Nanobody substitutions against a polymer-forming cytoskeletal protein

The target is a polymer-forming cytoskeletal protein from Flavobacteriales, or possibly one domain of it.

Target sequence: MGIFSNNNGKKSNEMSVNVSSKGVNVIAPETHFKGVIETSAMTQIEGFFEGDVKCENTLHIGRTGRVNGNVVADSVFIDGEIKGDISADRVEIGENGRVYANIISASFIIHEGARFEGNKKMKVEEHTYNSITTDDE

Starting nanobody: DVQLQASGGGSVQAGGSLRLSCVASQNLSSSHSLGWYRQVPGSQRERVALILTSSIFYAGSVEGRFTISRDNAKNSIYLQMNNLKPEDSAVYYCRARDYYSYWGQGTQVTVSS

Predicted structure:
Amino acid sequence: MGIFSNNNGKKSNEMSVNVSSKGVNVIAPETHFKGVIETSAMTQIEGFFEGDVKCENTLHIGRTGRVNGNVVADSVFIDGEIKGDISADRVEIGENGRVYANIISASFIIHEGARFEGNKKMKVEEHTYNSITTDDE
Amino acid sequence: DVQLQASGGGSVQAGGSLRLSCVASQNLSSSHSLGWYRQVPGSQRERVALILTSSIFYAGSVEGRFTISRDNAKNSIYLQMNNLKPEDSAVYYCRARDYYSYWGQGTQVTVSS
């Protein structure tokens, strides 16, 4: 049960203006955190995180952020560095992203300037179980 | 692959209750996050309730009225929905996730005034 949601004196959270948000986890640039994140909140990593992340929301690895470990998330946006495996519905590697990972996702975007070294496997987003009531996704 | 079978939807008057069930084809480990989501046509799928390793999440609109639970012996997850409101009408989906993500088929919940 590693619960480190403190903001080590950083003033601003780069939070969405959507007032219905459920809060945001932020690891500040000066923070070196080692542990496990399990959350349903949007999470932004600007420091160095070692361990596993399970984020039932968006994980944003910002320009100063570094992650060593495995990531499971709804969406992952990487403008910093990640080493380890990524499983998400959507992955986007920004122009400053440096990704050394195997990736499983249904959606994958890589911007000019990004570096990706690893394997990418498709996860079918149009899946239906051929169930009676489910539309394609 | 894990297969999920959702059931328990139906029509009910406002103020009523329903219990959704989702049965997994194989044992769900403690490392799985388990959840219920819902979707109204034309809208994004909304997180309703999640079981994480050490905590439970509820959307603000359902807190105090809905209860998520699991029964490991039956490989099942449940959503008890009390004091239902017309705005709870949606297709409800269960999900199990660790490294891989698995969705059940939807089950329709309709709440009339």

The site spans several target strands, including E38, T39, K54, N70, V72, D85, S87 and I104, and loops carrying S40, E56, D74 and D89. Numbering is sequential along each chain, without an antibody scheme. All structures and binding outcomes here come from computed models of the interface, not from measurement. Each mutant is built on and compared with the reference, the best design so far, initially the starting nanobody.

1. F57S/R97H is predicted to diminish binding. In the reference, F57 in CDR2 rests against the target's S40, while R97 in CDR3 forms salt bridges with target E56, D74 and D89, packs against V72 and hydrogen-bonds to the A73 backbone. Histidine is shorter and mostly neutral, so probably serves this acidic cluster poorly, but the mutant has no reliable pose to check.

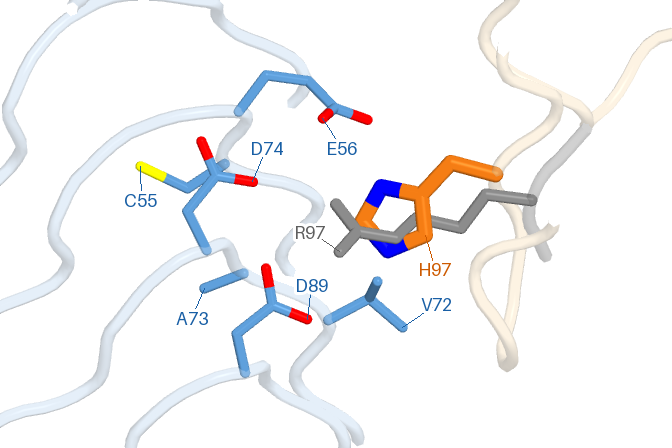
R97H beside target E56, D74 and D89, with the old side chain gray, the new one orange and target residues blue. These views use one predicted model apiece and draw its polar contacts as dashes; the description keeps to bonds found in a majority of the models.

2. F57Y/Y99E also diminishes predicted binding. Y99 in CDR3 normally lies against target D85, S87 and I104, with a backbone hydrogen bond to S87. Glutamate removes the ring and would bring negative charge near D85, while position 57 gains a hydroxyl. With the pose uncertain, either could be responsible.

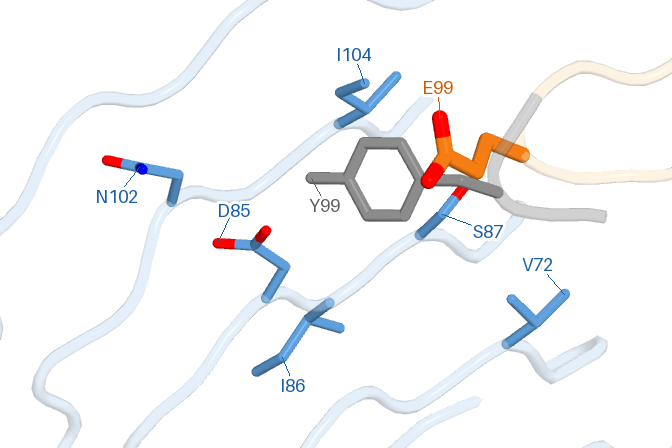
Y99E with target D85, S87 and I104.

3. With F57Y/Y99D, binding is again predicted to diminish. Aspartate offers even less packing surface than glutamate, and no dependable pose emerges. This mutant shares F57Y with the previous one, so the acid cannot be singled out.

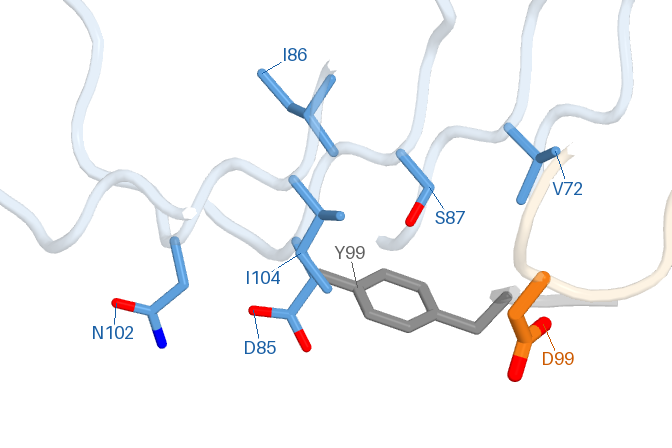
Y99D near target D85, S87 and I104.

4. L52I/F57L leaves predicted binding essentially unchanged. Both substitutions are in CDR2. Isoleucine covers target E38 and T39 as leucine did, whereas L57 only grazes target S40. The pose shifts, bringing the binder's R95 near the like-charged target K123. The ring at 57 appears dispensable, and the reference stays.

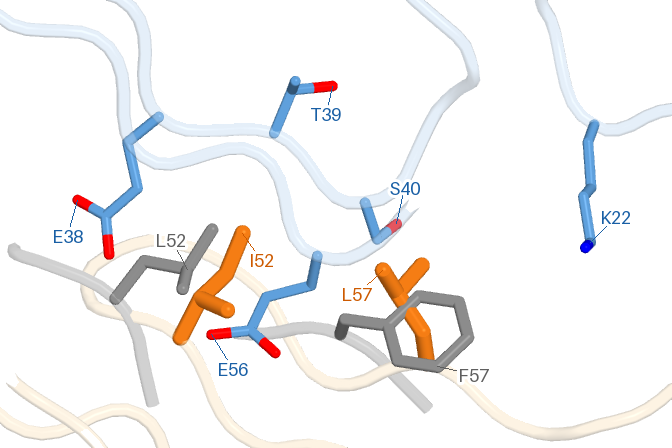
L52I/F57L with target E38, T39 and S40.

5. F57E/R97E is predicted to diminish binding. Glutamate replaces the ring beside target S40 and reverses the charge facing target E56, D74 and D89. Repulsion in place of salt bridges is the likely cost, though the model cannot place this mutant with confidence.

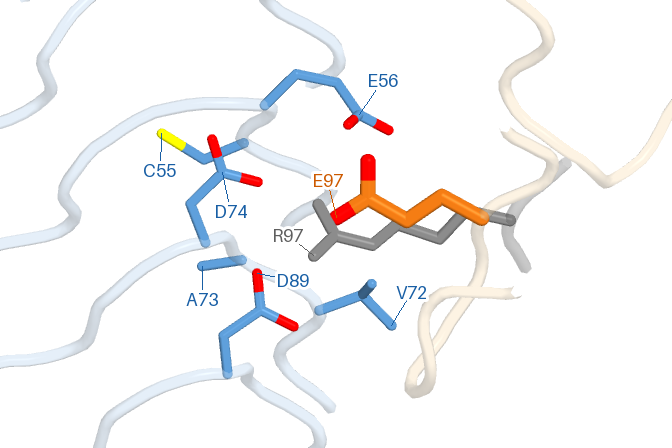
R97E laid onto the reference pose, among target E56, D74 and D89.

6. L52Q/F57P makes no appreciable difference to predicted binding. Q52 keeps the packing on target E38 and T39, and its amide allows a hydrogen bond to the T39 backbone. In a shifted pose, P57 meets target M15 instead of S40, and the binder's S54 hydrogen-bonds to target E38. These extra polar contacts bring no net gain, so neither substitution is kept.

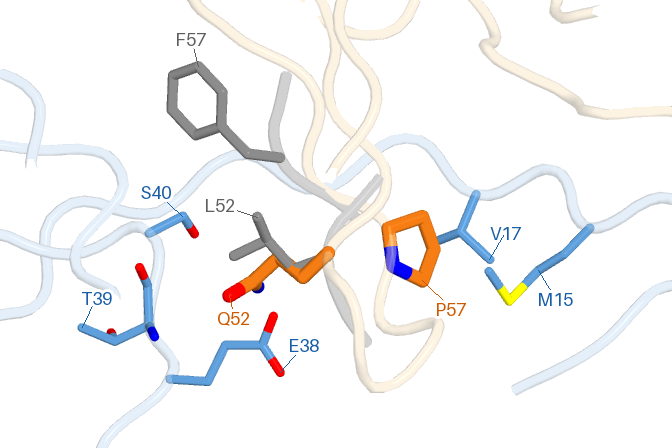
L52Q/F57P with target M15, E38, T39 and S40, the old binder laid onto the new pose.

7. For R97P/Y100Q, the prediction is diminished binding. Proline has no charge for the acidic cluster and constrains the CDR3 backbone, while glutamine removes the ring that Y100 sets against target I104. Both losses could matter, and no trustworthy pose is available to separate them.

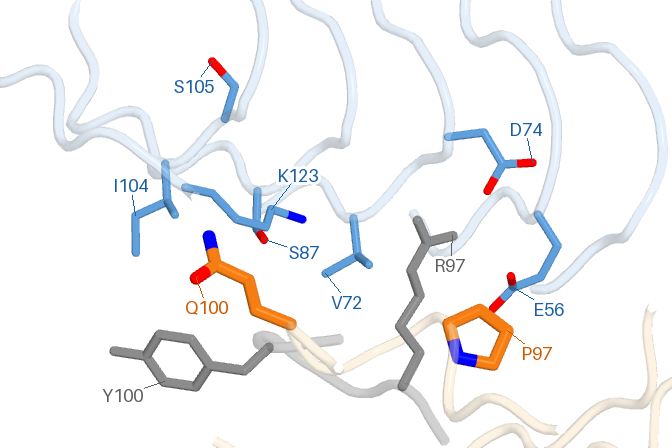
R97P/Y100Q laid onto the reference pose, with target E56, D74 and I104.

8. F57Y/R97Y is expected to diminish binding. Tyrosine at 97 could pack and donate a hydrogen bond, but cannot reproduce arginine's salt bridges to the target. The pose is unresolved, and F57Y again clouds the attribution.

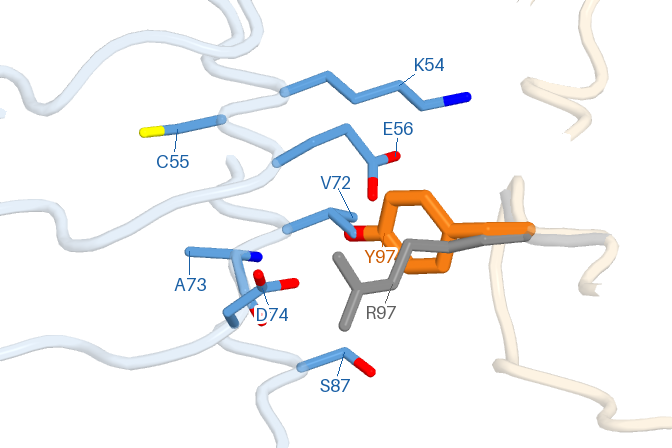
R97Y laid onto the reference pose, near target E56, V72 and D74.

9. F57D/Y99D holds predicted binding about level. D99 loses tyrosine's packing but keeps the backbone hydrogen bond to target S87. D57 forms a salt bridge with target K22 and a hydrogen bond with S40, and as the pose shifts, the binder's framework R47 reaches the S40 backbone. Only position 57 differs from mutant 3, so aspartate outperforms tyrosine there in this background, perhaps offsetting the lost packing at 99. The reference stands.

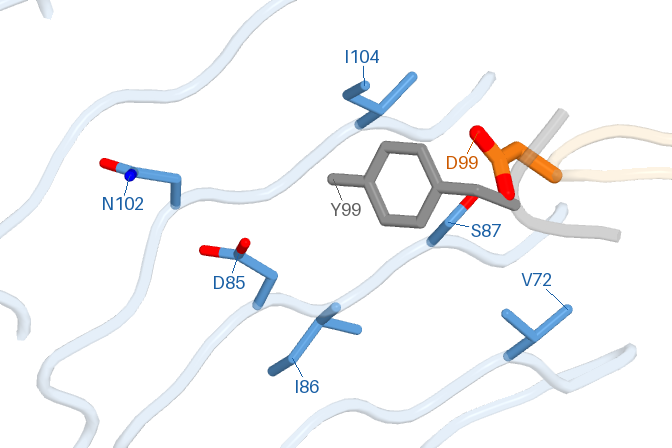
Y99D with target V72, D85, S87 and I104.

10. H32E/R97Y is predicted to diminish binding. H32 in CDR1 only brushes target K54, and glutamate might in principle pair with that lysine, but no convincing pose appears. R97Y has now fared poorly with different partners, which points toward the missing arginine.

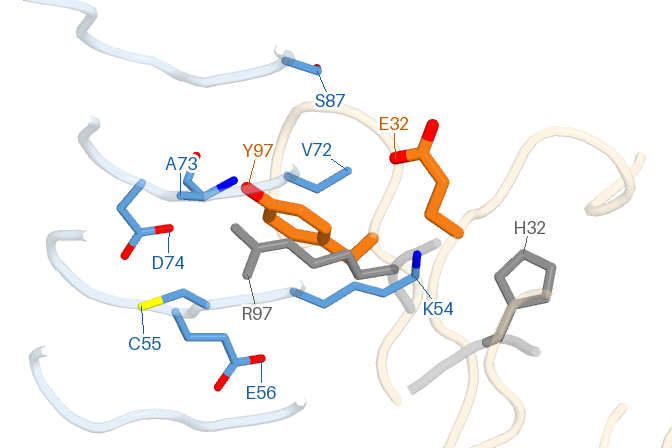
R97Y/H32E with target K54, E56 and D74.

11. L50H/Y100W diminishes modelled binding. L50 in CDR2 ordinarily packs against target E56, and Y100 against target I104. A polar imidazole or a bulkier indole might fit these spots poorly, but without a reliable pose the contacts do not explain the result.

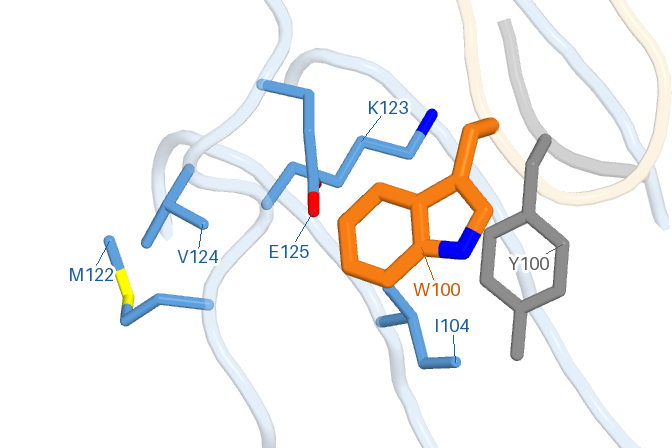
Y100W near target I104 and K123.

12. With S31N/R97M, predicted binding diminishes. S31 in CDR1 makes a backbone hydrogen bond to target K54, which asparagine could in principle preserve. Methionine is long and flexible like arginine but uncharged, suggesting that reach alone does not satisfy the acidic cluster. The pose remains uncertain.

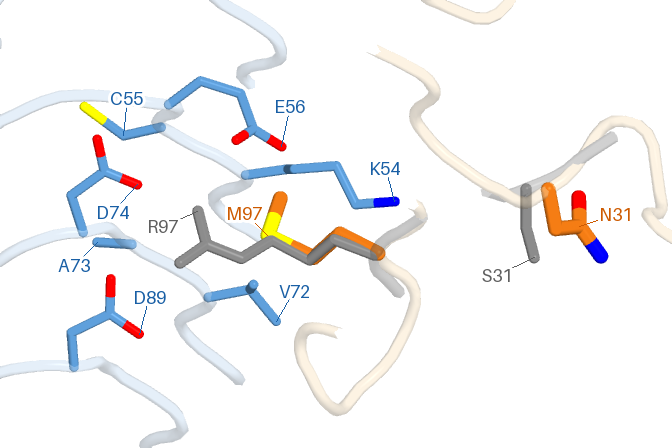
R97M/S31N laid onto the reference pose, with target K54, E56, D74 and D89.

13. H32W/Y99W is predicted to boost binding. W99 keeps the backbone hydrogen bond to target S87 and the packing on D85 and S87, giving up I104 to spread over N70, V72 and I86. W32, like histidine, scarcely contacts target K54, but the pose shifts and the binder's D98 forms a salt bridge with that lysine. The indole's broader coverage of the strands is a plausible explanation, though neither substitution is tested alone. Both enter the new reference.

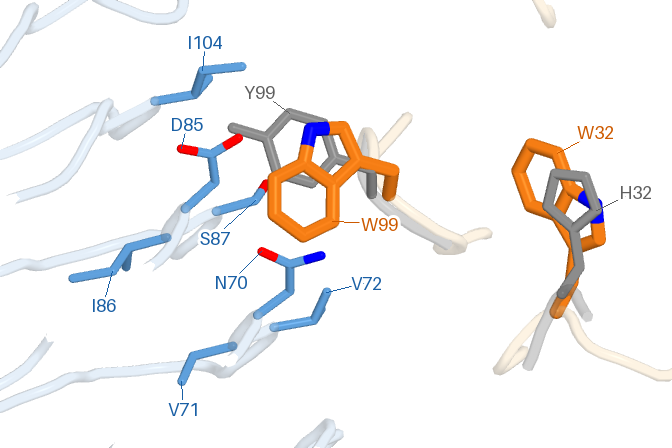
Y99W/H32W with target N70, V72, D85, I86 and S87.

14. S54G/F57T is predicted to boost binding greatly. The binder's position 54 only skims target E38 before and after, and T57 has less contact with target S40 than phenylalanine did. The pose shifts, and the binder's S33 gains a hydrogen bond to target K54. Smaller side chains and glycine's flexibility may let CDR2 settle better, but the contacts hardly account for so large a gain. Both substitutions are carried forward.

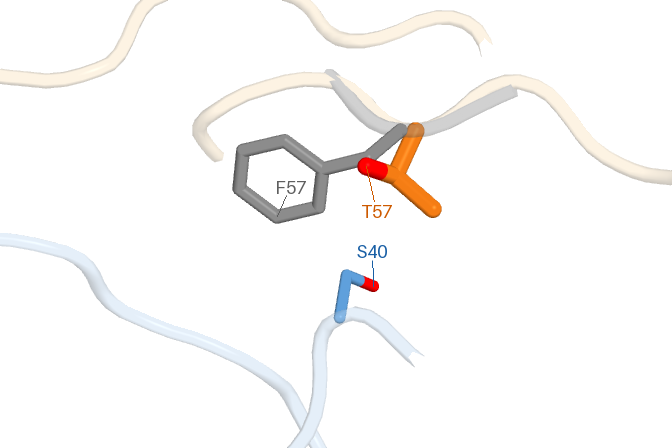
F57T beside target S40, the old binder laid onto the new pose.

15. D98E/S101Y sharply diminishes predicted binding. In CDR3, the longer E98 loses the salt bridge to target K54 and instead hydrogen-bonds to target S5. Where serine barely reached target K123, Y101 packs on K123 and D89 and makes hydrogen bonds to D89 and S12. The binder's R95 also pairs with target E56. The added contacts evidently do not compensate; losing the K54 bridge may be the cost, though the tyrosine could contribute.

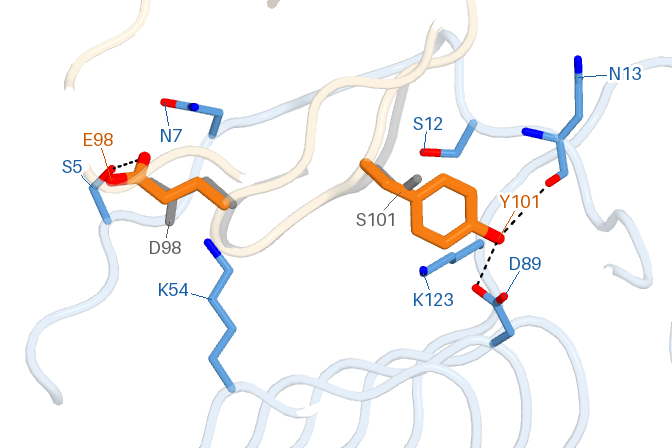
S101Y/D98E with target S5, S12, K54, D89 and K123.

16. S31Y/Y100G is predicted to diminish binding. Y31 loses the backbone hydrogen bond to target K54, G100 loses the packing on target I104, and neither finds a stable replacement. In the shifted pose, the binder's W32 packs on target E38, K54 and C55, but binder S33 and R97 lose hydrogen bonds to K54, and R97 its bridge to target D89. The disturbance seems to spread through the polar network, and the reference is retained.

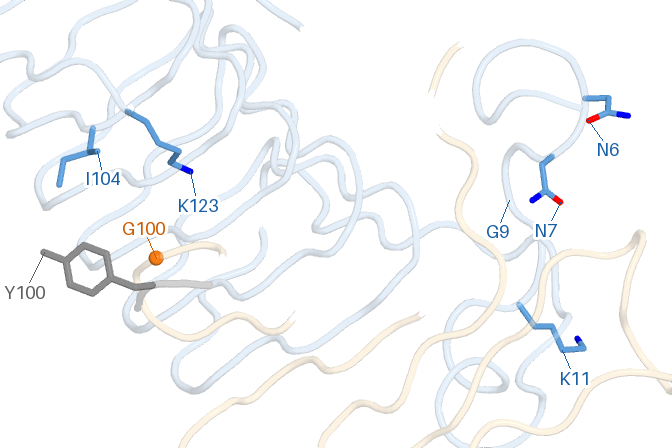
Y100G with target I104 and K123.

The best design is mutant 14, carrying H32W/S54G/F57T/Y99W. It is predicted to bind far better than the starting nanobody, with moderate confidence in its modelled interface.

Final nanobody: DVQLQASGGGSVQAGGSLRLSCVASQNLSSSWSLGWYRQVPGSQRERVALILTGSITYAGSVEGRFTISRDNAKNSIYLQMNNLKPEDSAVYYCRARDWYSYWGQGTQVTVSS

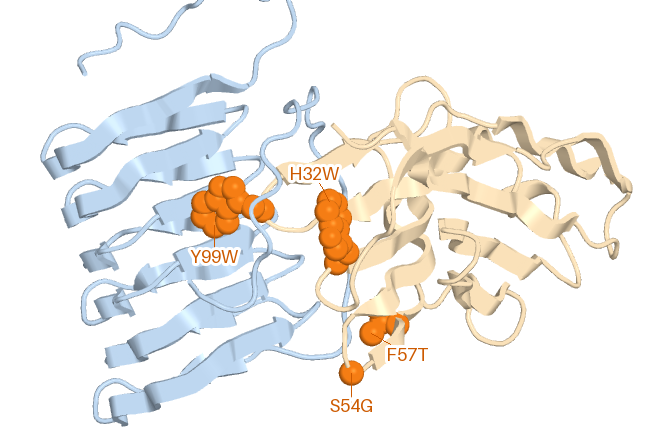
The final complex, with the target pale blue, the binder pale orange and side chains that differ from the start as orange spheres.

The predictions favor positive charge against the target's E56, D74 and D89, supplied by binder R97 and R95. Every mutant replacing R97 fares worse, although each carries a second substitution. They also favor a broad aromatic at binder 99 across target N70, V72 and D85 to S87, and keeping Y100 against target I104. Target K54 is best served by the short acid D98, the S31 backbone and S33. In CDR2, binder L50 packs on target E56, T53 hydrogen-bonds to target E38, and position 52 accepts leucine, isoleucine or glutamine over target E38 and T39. Glycine at binder 54 with threonine at 57 is the preferred pairing. The models argue against removing the charge at 97 or disturbing the contacts to target K54, and more tentatively against tyrosine at 57. Extra contacts alone do not ensure better predicted binding.